The starting design is a 68-residue minibinder with two helices, set against a GYD domain-containing protein from the Terrabacteria group.

Target sequence: MPIFMTQFAYTVEGWKSLTRNPEDRSVPLRALIDKLGGKLLNIYYSFGDYDGVVIMEAPDAQTVVTALLAIVNAGHVSSLKTSQLFTTQEGMEAMAKANKIVYPAPKG

Starting binder: NSSSSEEDEEYIQELLEMMQAGMSELQELQEEAEEEGNELLAYRYQAAKLRVVDYILNEIIRFKEERQ

Here is the predicted structure of the unmutated complex.
Amino acid sequence: MPIFMTQFAYTVEGWKSLTRNPEDRSVPLRALIDKLGGKLLNIYYSFGDYDGVVIMEAPDAQTVVTALLAIVNAGHVSSLKTSQLFTTQEGMEAMAKANKIVYPAPKG
Amino acid sequence: NSSSSEEDEEYIQELLEMMQAGMSELQELQEEAEEEGNELLAYRYQAAKLRVVDYILNEIIRFKEERQ
Repeated sequence: MPIFMTQFAYTVEGWKSLTRNPEDRSVPLRALIDKLGGKLLNIYYSFGDYDGVVIMEAPDAQTVVTALLAIVNAGHVSSLKTSQLFTTQEGMEAMAKANKIVYPAPKG
Repeated sequence: NSSSSEEDEEYIQELLEMMQAGMSELQELQEEAEEEGNELLAYRYQAAKLRVVDYILNEIIRFKEERQ
């Protein structure tokens, strides 16, 4: 099943709520993703341009969009960025196929 | 303002429709590239779908923050 990574940032209000009453956000997130036919692999907080990263399996991009829209509608996230991840083996296979492509020079 | 709220929901709906249309067009291009055996081009179209998703979702977030 394809793997996706979403980096997220909380709103100021989201941070205020969580610092007043900390909660394990992986619990509701896992429930959401499971309901949609995906699987939460990991979630981490981060220091940087984003406040955390979610790594999930989902059958397609539309499933990921549905999960992300539910999160946007909840109103505690200020930004999102999603990438699809590939294993190093999958990357090697793609690189090998690219190396077989021939581009013919103009003959004149 | 219920009138303003209806206009805001219409704008968000238009953004979602744009996202779906862009994703569908890119999906067709991806399938054509796959049929031709051009796997790298197919990967580029798949990445472009996620860029469309990012653009639209962040615009929805920005729009909602401005309306608070």

The binder's first helix rests on a target helix, with L16, M19 and M23 covering target A61, V65 and L69. Its second helix runs along the target's strand residues 78 to 84 and reaches the helix bearing target A94, K97 and A98. All structures and outcomes here are computed, and none is confirmed by experiment. Each variant is built on the template, the best design so far.

## Variant 1: M19I

With M19I, predicted association with the target is strongly disfavored relative to the template. Binder M19 lies against target V65, whereas the variant has no reliable modelled placement. Isoleucine is also hydrophobic, but its branching near the backbone may fit less well than methionine's flexible chain.

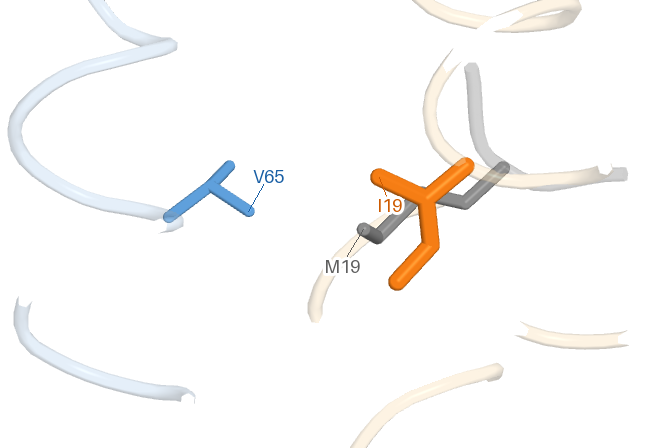
M19I near target V65, with the old side chain gray, the new one orange and target residues blue. Dashes in these pictures mark polar contacts in a single prediction; the discussion ignores those that don't recur across predictions.

## Variant 2: Y43K/D54Y

Y43K/D54Y yields a binder predicted to grip the target far less firmly than the template. Binder Y43 covers target F86 and A94, and D54 hydrogen-bonds to the backbone of target T82. The variant cannot be placed with confidence. Charge on a nonpolar patch or bulk beside the strand could each be responsible.

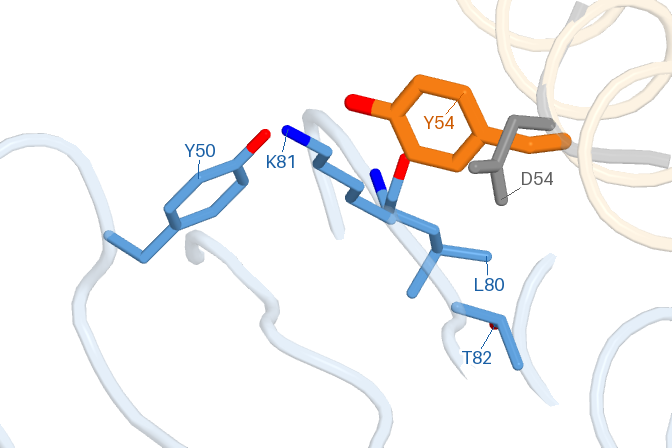
D54Y, overlaid on the template's pose, with target Y50, L80, K81 and T82.

## Variant 3: L16F

Computed binding by the L16F variant trails that of the template. Binder L16 meets target L69, and with phenylalanine the binding position becomes uncertain. A rigid ring may be too bulky for this contact between helices.

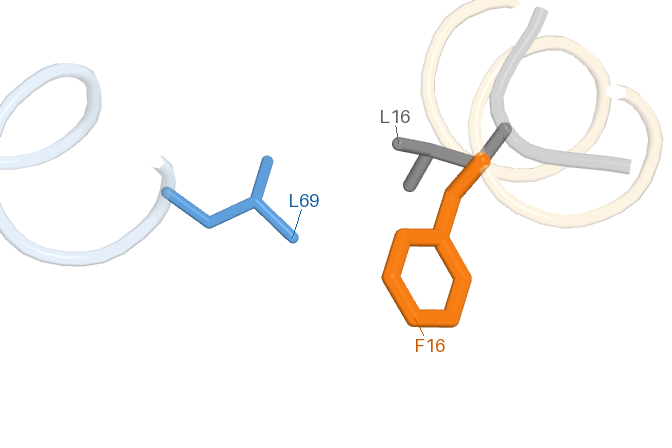
L16F beside target L69.

## Variant 4: V53R/N58L

The V53R/N58L variant is expected to engage the target far less strongly than the template, and no dependable pose emerges. Arginine puts a long, charged chain where binder V53 touches target V65, while leucine cannot replace N58's hydrogen bond to the target L80 backbone. Either could explain the loss.

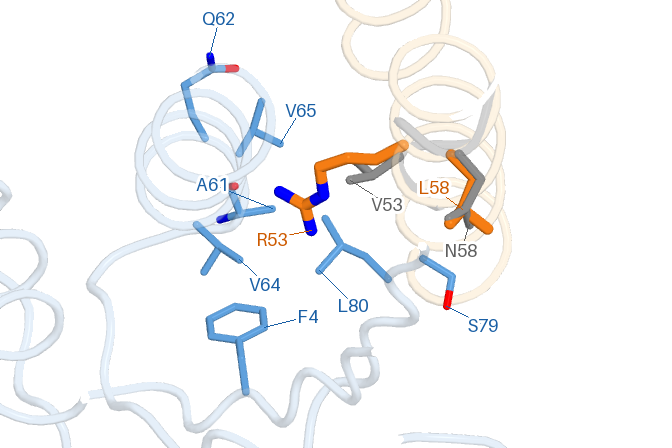
V53R/N58L, overlaid on the template's pose, near target V65, S79 and L80.

## Variant 5: Y43M/L50W/D54N

With Y43M/L50W/D54N, predicted association is favored over the template, and this variant takes its place. Binder M43 still covers target F86 and A94. Where L50 touched target F4, S83 and Q84, W50 leaves Q84 but extends to A61, V64, V65 and T82, bridging sheet and helix. N54 keeps the backbone hydrogen bond to target T82 and also nestles against that residue.

Elsewhere, binder M19 loses its hold on target V65, and K64 trades a hydrogen bond with target N73 for contact with V72. The tryptophan's reach is a plausible source of the gain, though it is not tested alone.

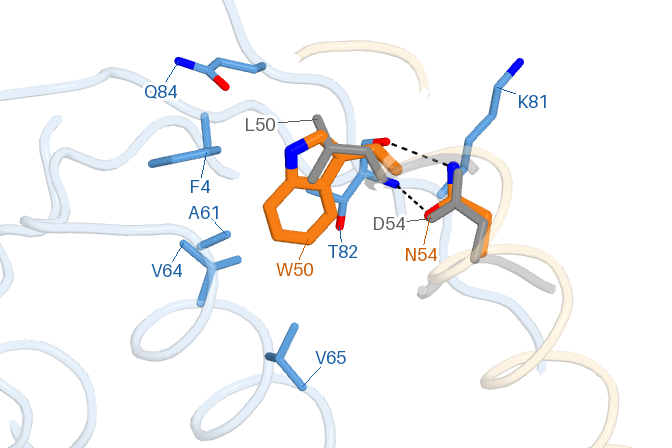
L50W and D54N among target F4, A61, V64, V65, K81, T82 and Q84.

## Variant 6: E39T

E39T yields a binder predicted to grip about as firmly as the template, which stays unchanged. A hydrogen bond replaces the salt bridge to target K97, and contact with A94 persists. A negative charge therefore seems optional here.

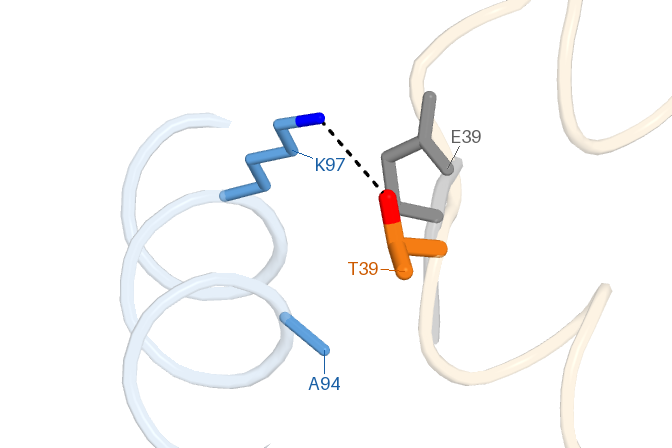
E39T beside target A94 and K97.

## Variant 7: Q46N

Computed binding by the Q46N variant surpasses that of the template, so N46 is carried forward. The shorter amide keeps the hydrogen bond and close contact with target Q84 while giving up F86. No added contact explains the gain, but asparagine may make the same bond with less flexibility to lose.

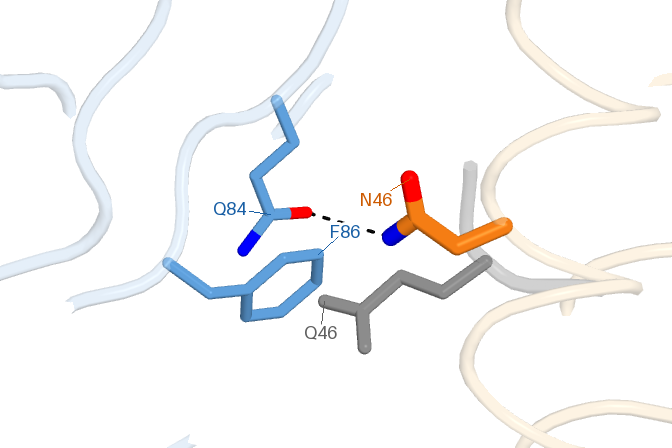
Q46N with target Q84 and F86.

## Variant 8: W50K

The W50K variant is expected to engage the target much less strongly than the template. Binder W50 fills a largely nonpolar site lined by target F4, A61, V64 and V65, and lysine leaves the pose unresolved. Removing the ring and introducing a charge there are probably both costly.

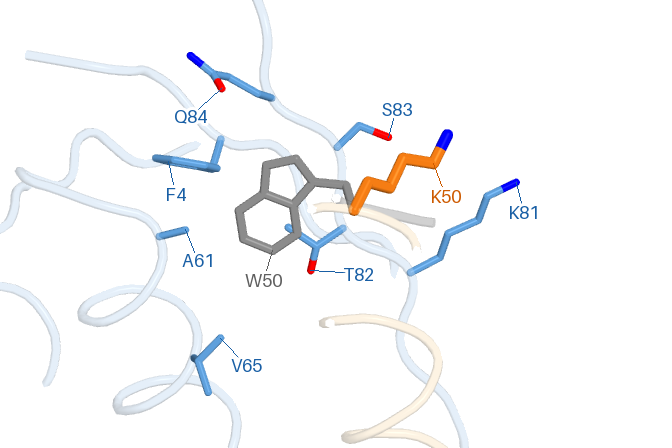
W50K near target F4, A61, V65 and strand residues 81 to 84.

## Variant 9: W50L/N54D

With W50L/N54D, predicted association is disfavored relative to the template. Back at their starting identities, binder L50 no longer reaches target A61, V64 or V65, and D54 keeps only the hydrogen bond from its contact with T82. Binder M19 regains target V65, while N46 loosens against Q84. This supports W50 and N54 as a pair without dividing the credit.

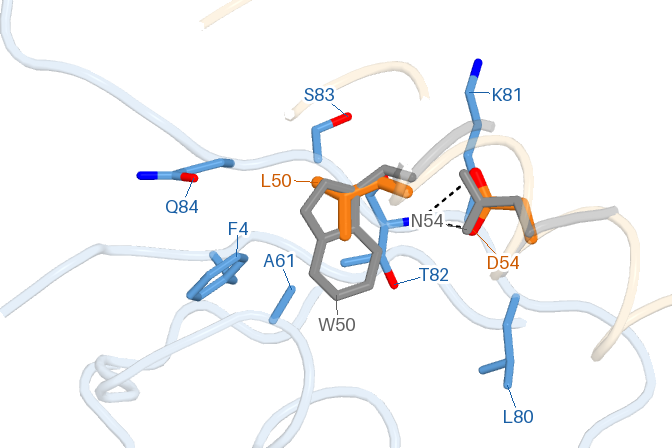
W50L/N54D with target F4, A61 and strand residues 80 to 84.

## Variant 10: M18E

M18E yields a binder whose predicted grip matches the template's, and it is not retained. Neither side chain contacts the target consistently, which probably explains why adding a charge matters so little.

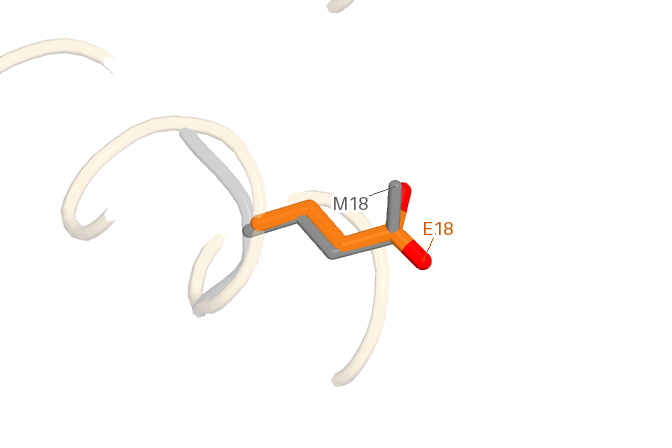
M18E, with no target residue close enough to be drawn.

## Variant 11: M19Y/K64E

Computed binding by the M19Y/K64E variant falls far behind that of the template. Binder M19 and K64 only graze target V65 and N73, respectively, and neither replacement makes lasting contact. Although binder L40 gains target M95, the first helix loses its contacts from L16 to target L69, Q20 to Q62 and M23 to V65. Tyrosine may displace that helix, but K64E could also contribute.

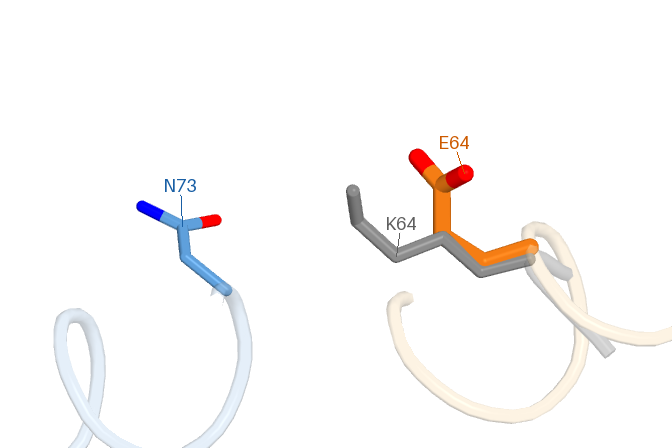
K64E near target N73.

## Variant 12: N54K/I61V

The N54K/I61V variant is expected to engage the target less strongly than the template. Binder K54 still touches target K81, bringing like charges close, but loses T82 and its backbone hydrogen bond. The smaller V61 keeps target V72 and S78 but loses S79 and L80. Both changes thin the contact along the strand, apparently outweighing a new one between binder L40 and target M95.

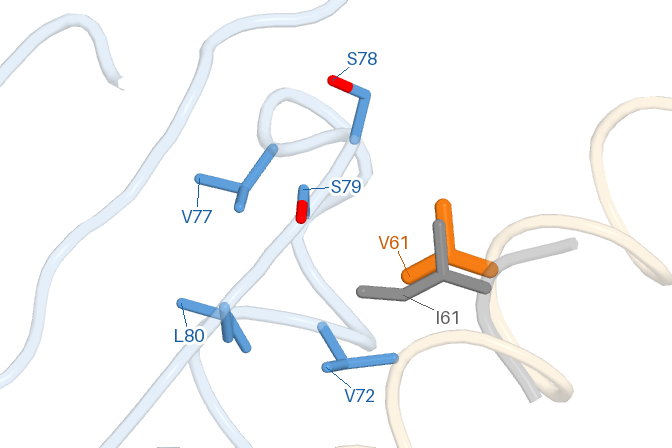
I61V with target V72, V77, S78, S79 and L80.

## Variant 13: D8A/K49L

With D8A/K49L, predicted association is favored over the template, and both substitutions are carried forward. Binder position 8 makes no sustained target contact, and L49, like K49, only brushes target A61. Elsewhere, binder M19 settles against target V65 and L40 against M95. The benefit may be indirect, perhaps through helix stability or the removal of a charge near W50.

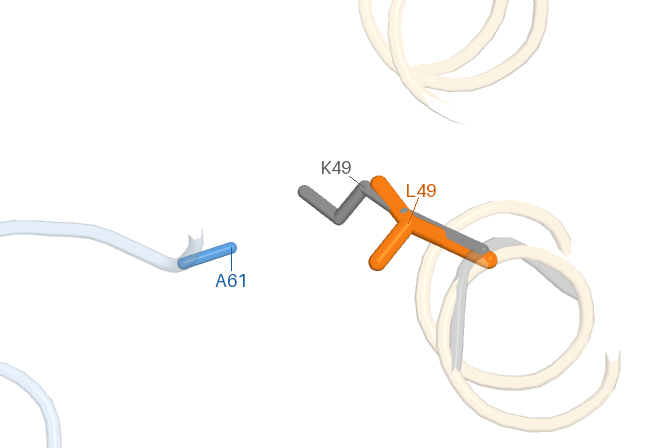
K49L near target A61.

## Variant 14: S4V/Y55T/E65R

S4V/Y55T/E65R yields a binder predicted to grip about as firmly as the template, which is kept. Binder positions 4 and 55 have no regular target contact before or after. Binder E65 only skims the target, whereas R65 rests on target T11 and forms a salt bridge with E13. These peripheral contacts bring no evident net gain.

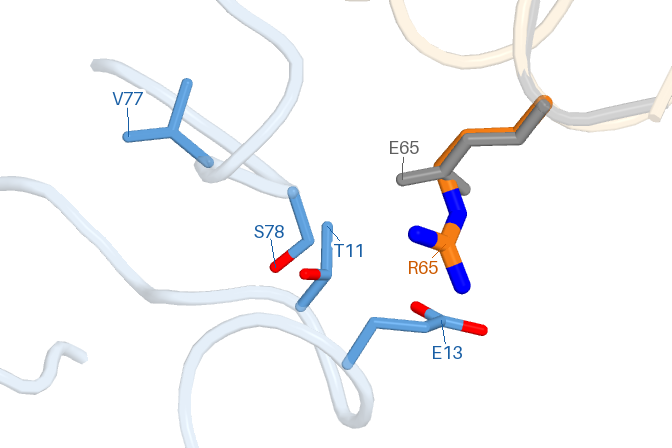
E65R with target T11, E13, V77 and S78.

## Variant 15: Q20E/Q27E/E39D

Computed binding by the Q20E/Q27E/E39D variant resembles that of the template, so it is set aside. Binder E20 loses the hydrogen bond to target Q62, position 27 remains marginal beside target A61, and D39 preserves the salt bridge to K97. The bond to Q62 appears dispensable in this combination.

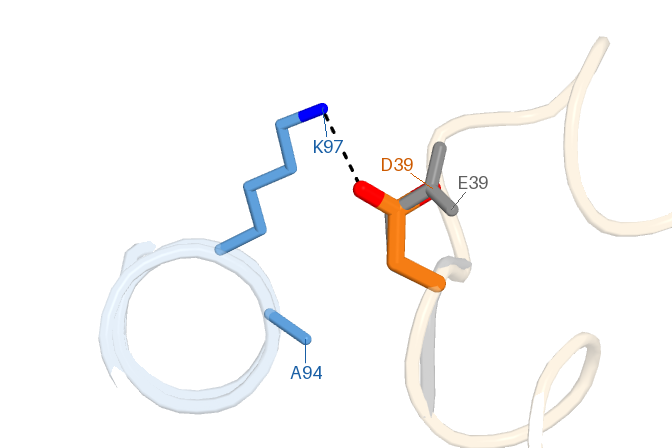
E39D beside target A94 and K97.

## Variant 16: E39R/N46S/N54Y

The E39R/N46S/N54Y variant is expected to engage the target less strongly than the template. Binder R39 loses the salt bridge to the like-charged target K97, S46 retains only the hydrogen bond to Q84, and Y54 loses T82. New contacts from binder M19, L49 and N58 to target L69, A61 and S79, respectively, apparently fail to compensate. No single substitution can be blamed.

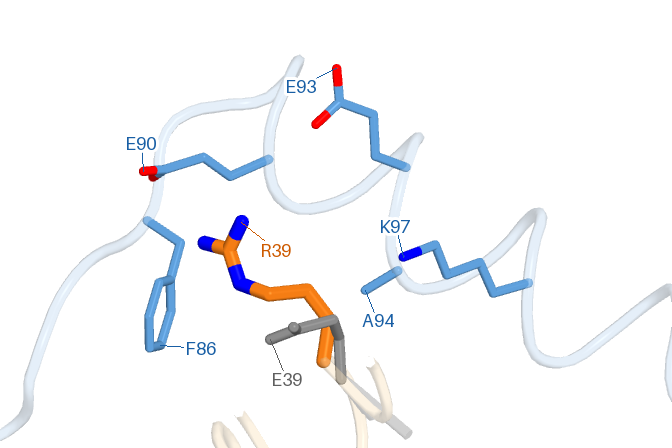
E39R near target F86, E90, E93, A94 and K97.

## What the target asks of a binder

The best design is variant 13, which carries D8A/Y43M/Q46N/K49L/L50W/D54N. It has a confidently modelled interface and is predicted to bind far better than the starting design.

Final binder: NSSSSEEAEEYIQELLEMMQAGMSELQELQEEAEEEGNELLAMRYNAALWRVVNYILNEIIRFKEERQ

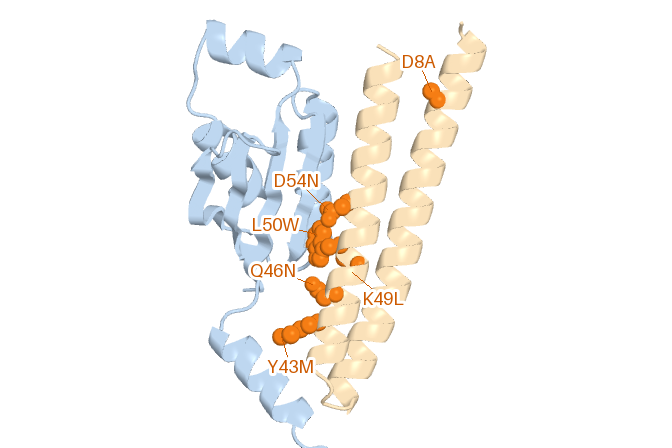
The final complex, with the target pale blue, the binder pale orange and side chains that differ from the start as orange spheres.

The predictions favor a large hydrophobic side chain at binder position 50, with tryptophan spanning target F4, A61, V64 and V65. Nonpolar residues carry the surrounding interface: binder L16, M19, M23, V53 and L57 on that target helix, I61 by target V72 and L80, and L40 and M43 around target A94. Along the strand, the favored design uses short amides at binder positions 46, 54 and 58, hydrogen-bonded to target Q84 and the backbones of T82 and L80. Binder position 39 accepts an acid or threonine beside target K97, and position 18 tolerates a charge.

The predictions argue against lysine at binder position 50, phenylalanine at 16 and isoleucine at 19. Less certainly, because these come only in combinations, they disfavor positive charges at 39, 43 and 53, tyrosine at 19, long or bulky residues at 54, leucine at 58 and a smaller side chain at 61.